Designing a nanobody against a bacterial methylation subunit

The target is a putative type III restriction-modification system methylation subunit from bacteria, possibly a single domain of it: MCWKKANLDLFVDNIKPDRTPEDLLFQVMLDWGVDLALPIAKQSIQGKDVFFVDGNVLTACFDASGSIDETFVKELAKLQPLRVVFRDAGFKNSAVKINVEQIFKLMSPVTEVKCI

The starting binder is a nanobody (VHH) of 125 residues: DVQLVESGGGLVQPGGSLRLSCAASGRGASKNTYGWFRQAPGKAREFVVAISADGSTLDAVSLEGRFTISRDNAKNTVYLQINSLRPEDTAVYYCASFDGPNPAAFMPAEFYDYWGQGTLVTVSS

This is the structural model for those sequences.
Amino acid sequence: MCWKKANLDLFVDNIKPDRTPEDLLFQVMLDWGVDLALPIAKQSIQGKDVFFVDGNVLTACFDASGSIDETFVKELAKLQPLRVVFRDAGFKNSAVKINVEQIFKLMSPVTEVKCI
Amino acid sequence: DVQLVESGGGLVQPGGSLRLSCAASGRGASKNTYGWFRQAPGKAREFVVAISADGSTLDAVSLEGRFTISRDNAKNTVYLQINSLRPEDTAVYYCASFDGPNPAAFMPAEFYDYWGQGTLVTVSS
């Protein structure tokens, strides 16, 4: 089960449909104490935008279309990020959502997983 | 091992465009990942863009999409198209590569094994 912090819950209470992915990324970085001055890059993986902060420090996918499957999750786990963030609404089904932490425990056990 | 030679640098006016080339040769050149970095005077080297063998790109968000990477596998050449040039884009631009499939999260320079000598871009003030 994906884990949520109380500080991130405060930000989630104010998420509106018009928020940009960069707005969400900066909110997550603030909650996790990640330096906002770190370099940020973006790549399309399986048609979804994926943000990277300072290489593997933070990997974020804010896609909420319900298209995230286990193959996509495993591709991100291969990158061995220190932290990864998904949207709850982005998962294809509840089986993928339940298995996300198990996939990271097996493939990248150092990774802290959050869902928002 | 891969050898990289950049070209296309020069003096350009603000608002202009420039295309840099990186000619790659050697074993694995067609399968490597390529990146562009730049180093302004007195600044640390920074990541600009990268492209994997399958054409996927990784783009620095701070550069606002003004920098586009492409590759021509028939020529083993990688290009950097720079649009809407600003004085702060003045820098030496380096082509770099590393061997292997790229999880395109590797923007730090230390992951790149091969480097060109750089080409200077000067945006007039």

The site centres on target strand residues Ile40 to Gln43, Phe51 and Phe52. Around them lie loop residues Pro39 and Asp54 to Asn56, and helix residues Glu22, Lys78 and Leu79. Numbering runs sequentially along each chain and follows no antibody scheme.

Every structure and binding outcome here is computed, not measured. Each mutant is made from the best design so far, called the baseline, and compared with it.

1. Q: Ala104 in the binder's CDR3 only grazes target Gln43. What does leucine in place of Ala104 do?

A: The mutant ranks lower, and the model cannot place it reliably on the target. A larger side chain may not fit here, though there are no dependable contacts to confirm this.

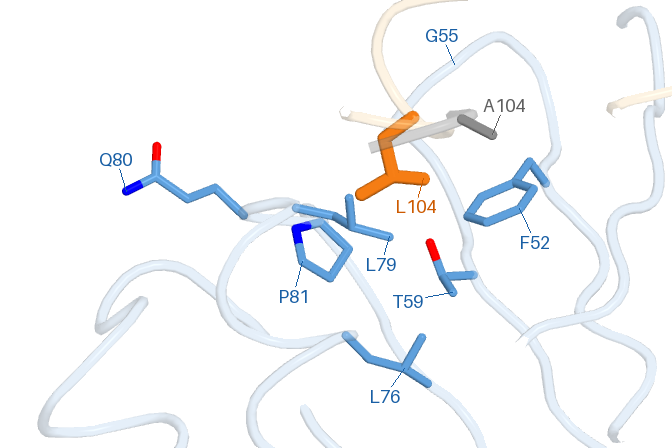
Leucine (orange) in place of Ala104 (gray), overlaid on the baseline pose, with target residues (blue) including Phe52, Gly55 and Leu79. Here and below, any dashes link polar atoms that lie close in one sampled model; the description keeps to bonds found in a majority of the models.

2. Q: Leu58 in CDR2 rests against target Ala41 and Phe52, while Pro103 in CDR3 brushes target Leu79. What happens with phenylalanine in place of Leu58 and lysine in place of Pro103?

A: Predicted binding is far weaker, and no convincing complex forms. The ring may crowd the target strands, or the loop may miss proline's stiffness; the effects cannot be separated.

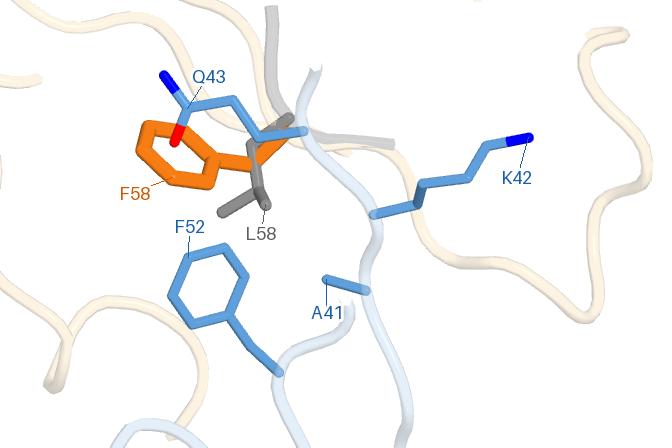
Phenylalanine in place of Leu58, with target Ala41, Lys42, Gln43 and Phe52.

3. Q: Beside Leu58 and its contacts with target Ala41 and Phe52, binder Asp59 forms a backbone-to-backbone hydrogen bond with target Lys42. How does phenylalanine in place of Leu58 fare alongside asparagine in place of Asp59?

A: This pair ranks far worse, and its position on the target is uncertain. Asparagine can make the same backbone bond, so suspicion falls on the phenylalanine, although the lost charge could also matter.

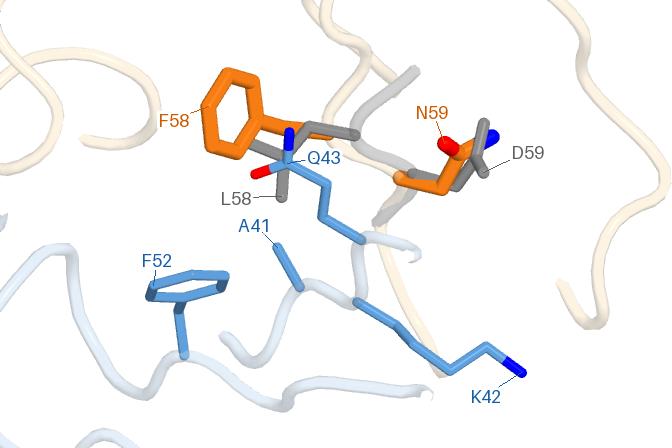
Phenylalanine in place of Leu58 and asparagine in place of Asp59, beside target Ala41 to Gln43 and Phe52.

4. Q: Met107 in CDR3 lies across target Pro39 to Ala41 and Phe52 to Gly55. What follows from tyrosine in place of Met107, together with asparagine in place of Asp59, the backbone partner of target Lys42?

A: By the model, the mutant is less likely to bind. No clear binding arrangement emerges. Flexible methionine may follow this surface better than a rigid ring can, but either swap could be responsible.

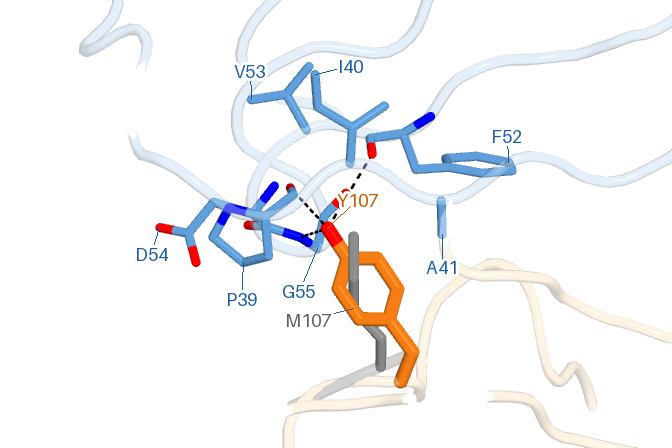
Tyrosine in place of Met107, with target Pro39 to Ala41 and Phe52 to Gly55.

5. Q: What about asparagine in place of Leu58 alone, at the CDR2 contact with target Ala41 and Phe52?

A: It ranks far lower, with no trustworthy placement. Asparagine is close to leucine in size but polar, which suggests that this patch needs a nonpolar partner.

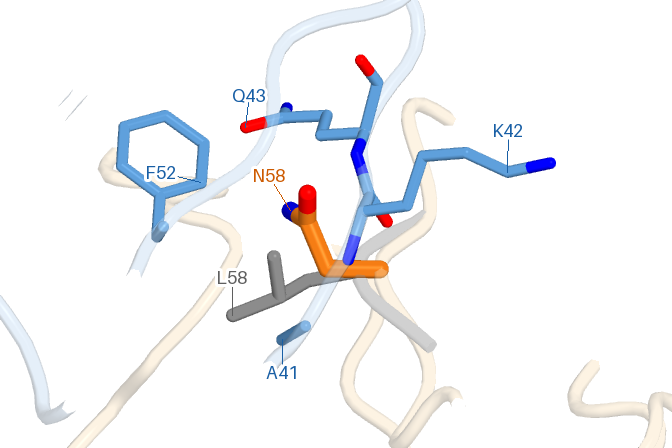
Asparagine in place of Leu58, overlaid on the baseline pose near target Ala41 to Gln43 and Phe52.

6. Q: Binder Leu58 meets target Ala41 and Phe52, and binder Ala104 just reaches target Gln43. What comes of phenylalanine in place of Leu58 with glycine in place of Ala104?

A: The mutant is far less likely to bind, by the model, which finds no settled fit. Glycine may loosen CDR3, but Phe58 has now fared badly with three different companions and is the likelier cause.

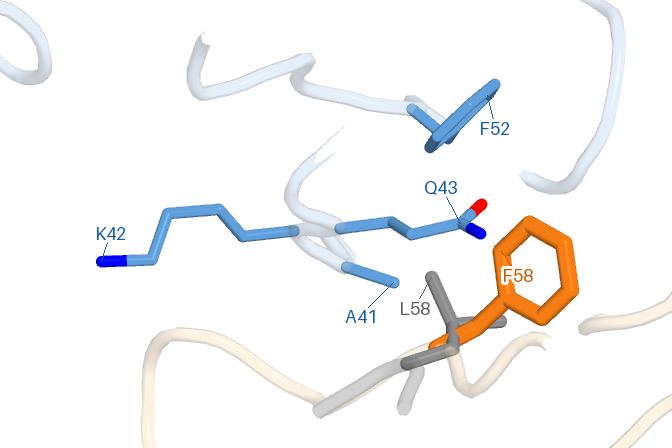
Phenylalanine in place of Leu58, shown with target Ala41 to Gln43 and Phe52.

7. Q: In CDR3, Met107 spans the target patch around Ile40 and Phe52, and Pro108 leans on target Gly55. How does the binder respond to isoleucine in place of Met107 and tyrosine in place of Pro108?

A: Its predicted binding is much weaker, and the complex is too uncertain to read contacts from. Branched isoleucine may lack methionine's reach, or tyrosine may reshape the loop. The starting design remains the baseline.

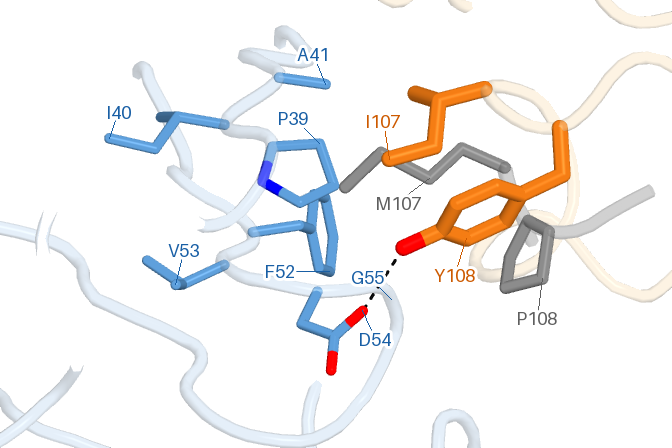
Isoleucine in place of Met107 and tyrosine in place of Pro108, with target Pro39 to Ala41 and Phe52 to Gly55.

8. Q: Phe106 in CDR3 has no consistent contact with the target. What is the effect of tryptophan in place of Phe106?

A: The mutant ranks far higher and becomes the baseline. Trp106 itself only skims target Gln43. Elsewhere, binder Thr57 gains a backbone hydrogen bond to target Gln43, binder Asn102 settles against target Leu79, and binder Pro103 meets target Gln43, while Met107 loses touch with target Gly55. The larger ring probably acts indirectly, helping to position CDR3 and CDR2.

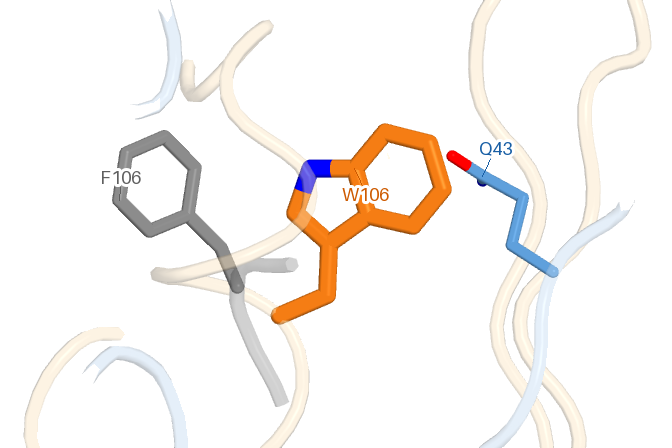
Tryptophan in place of Phe106, with target Gln43.

9. Q: Neither Pro101 nor Ala109 in CDR3 keeps a regular contact with the target. What do aspartate in place of Pro101 and proline in place of Ala109 bring?

A: Predicted binding is stronger, so both swaps join Trp106 in the baseline. Neither new residue steadily touches the target, though binder Met107 regains target Gly55. Moving a proline may favor a useful loop shape, but the contacts explain little, and neither swap can be credited alone.

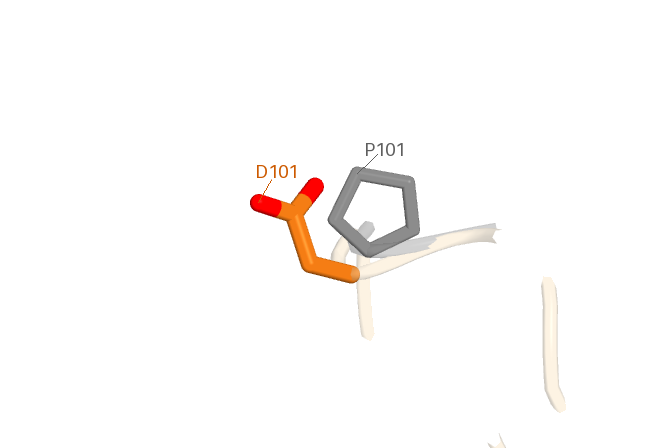
Aspartate in place of Pro101, with no target residue near enough to draw.

10. Q: Binder Leu58 now nestles against target Ala41, Lys42, Gln43 and Phe52. How does isoleucine in place of Leu58 compare?

A: It ranks far worse. Ile58 touches the same residues, and binder Ala104 picks up target Gly55. However, binder Thr57 loses its hydrogen bond to target Gln43, and Met107 parts from target Asp54 and Gly55. Isoleucine branches closer to the backbone, which may shift CDR2 and its neighbours. Shape appears to matter here as well as hydrophobicity.

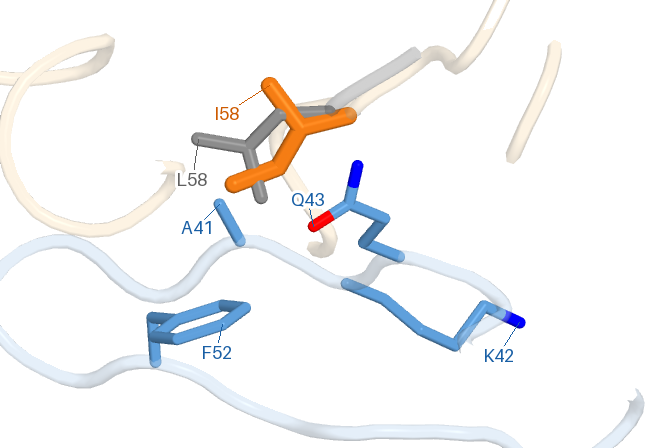
Isoleucine in place of Leu58, with target Ala41, Lys42, Gln43 and Phe52.

11. Q: In the current baseline, Pro108 of CDR3 makes only glancing contact with target Gly55. What happens with lysine in place of Pro108?

A: The mutant is more likely to bind, by the model, and the swap is carried forward. Lys108 lies against target Asp54 and Gly55 and forms a salt bridge with Asp54, while binder Ala104 also reaches Gly55. Pairing a positive side chain with this acidic loop plausibly explains the gain.

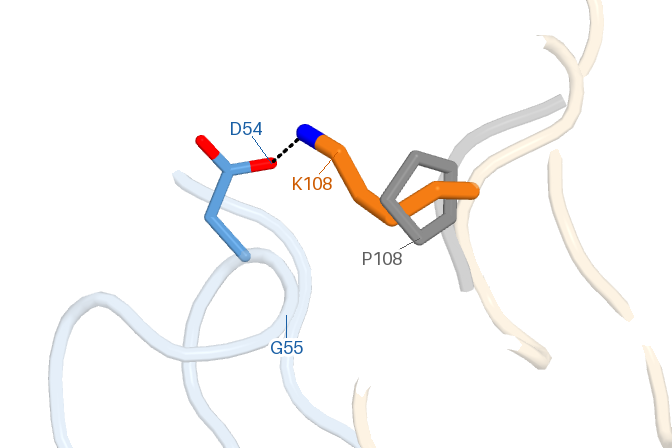
Lysine in place of Pro108, with target Asp54 and Gly55.

12. Q: Binder Lys108 touches target Gly55 and pairs with the charge of Asp54. Where does tyrosine in place of Lys108 leave the design?

A: It ranks far lower, so lysine stays. Tyr108 contacts both target residues and hydrogen-bonds to their backbones and to the Asp54 side chain, but the salt bridge is gone. Binder Phe47 in the framework, Ala104 and Met107 also lose target Ala41, Phe52 and Ile40, respectively. The new hydrogen bonds apparently cannot repay the lost charge pairing and packing.

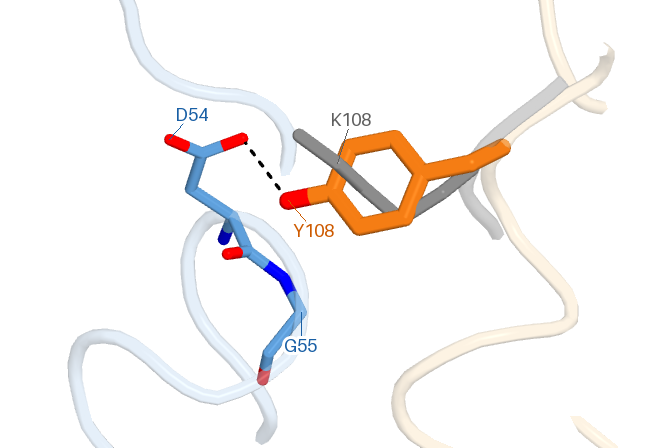
Tyrosine in place of Lys108, beside target Asp54 and Gly55.

13. Q: What does tryptophan in place of Leu58 do to the CDR2 contact with target Ala41 to Gln43 and Phe52?

A: Predicted binding becomes far weaker, and the model offers no reliable complex. As with phenylalanine, the ring is probably too bulky for a position beside the backbone pairing between the two chains.

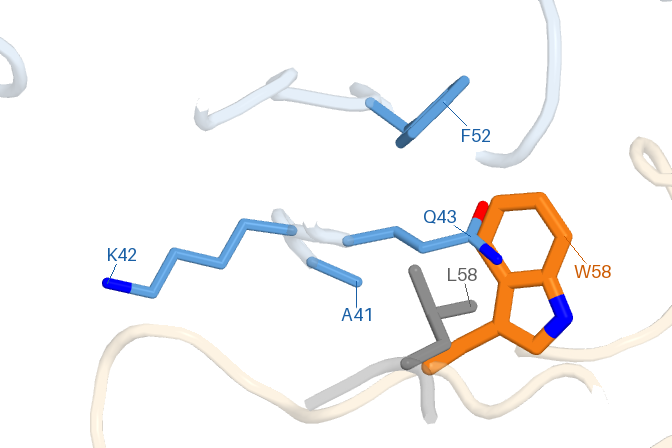
Tryptophan in place of Leu58, with target Ala41 to Gln43 and Phe52.

14. Q: Binder Leu58 covers target Ala41 to Gln43 and Phe52, and binder Pro103 now sits against target Gln43, Phe52 and Leu79. What results from tyrosine in place of Leu58 and arginine in place of Pro103?

A: The mutant ranks much worse and cannot be placed with confidence. Another ring at position 58 could be enough to explain this, though a long, charged arginine may also suit proline's largely nonpolar spot poorly.

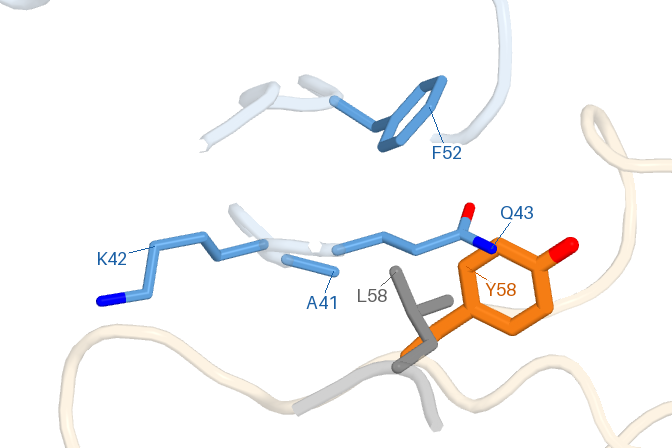
Tyrosine in place of Leu58, near target Ala41 to Gln43 and Phe52.

15. Q: Asn102 in CDR3 touches target Leu79 and hydrogen-bonds to its backbone, while Leu58 holds the target patch around Ala41 and Phe52. How do aspartate in place of Leu58 and valine in place of Asn102 fare?

A: By the model, this mutant is far less likely to bind, and its orientation is unresolved. Aspartate would press a charge against a nonpolar patch, and valine's side chain cannot form hydrogen bonds. Either or both may be at fault.

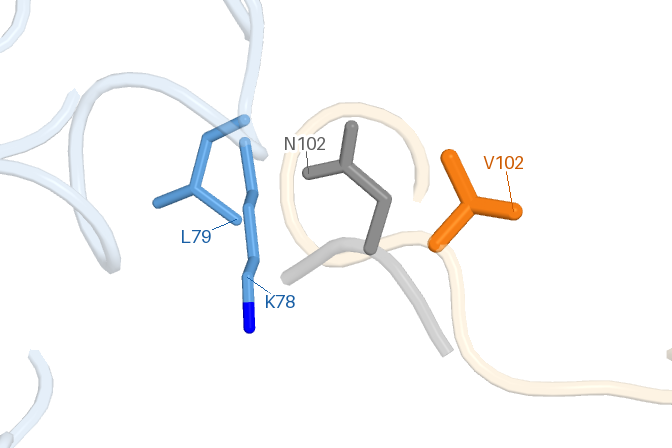
Valine in place of Asn102, overlaid on the baseline pose beside target Lys78 and Leu79.

The best design overall is mutant 11, which carries Asp101, Trp106, Lys108 and Pro109. It ranks far better than the start, and its interface is predicted with confidence.

Its sequence is: DVQLVESGGGLVQPGGSLRLSCAASGRGASKNTYGWFRQAPGKAREFVVAISADGSTLDAVSLEGRFTISRDNAKNTVYLQINSLRPEDTAVYYCASFDGDNPAAWMKPEFYDYWGQGTLVTVSS

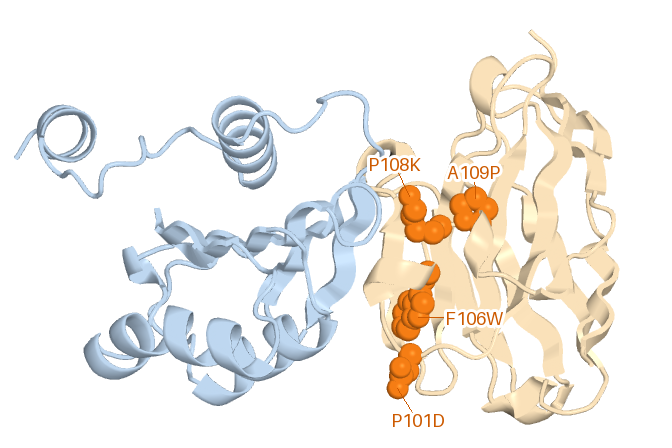
The final complex, with the target pale blue, the binder pale orange and the side chains that differ from the start as orange spheres.

For this target, the predictions favor a binder that pairs with the Ile40 to Gln43 strand through backbone hydrogen bonds, made here by Thr57, Asp59 and framework Val61. Within that stretch they favor leucine at position 58, against target Ala41 and Phe52. Asparagine, isoleucine and tryptophan there each rank far lower on their own, as does every paired swap that includes phenylalanine, tyrosine or aspartate at that position.

In CDR3, the favored design has a hydrogen-bonding asparagine at 102 toward target Leu79, compact residues at 103 and 104 beside target Phe52, and a flexible methionine at 107 across the strands. Positions 102, 103 and 107 are changed only in paired swaps, so their needs are less certain. The predictions also favor a positive lysine at 108, opposite target Asp54, over proline or tyrosine. Tryptophan at 106 and the combination of Asp101 and Pro109 seem to help by shaping the loop. The changes they most clearly discourage are replacing Leu58, putting a side chain as large as leucine at 104, and trading the charge at 108 for an aromatic ring.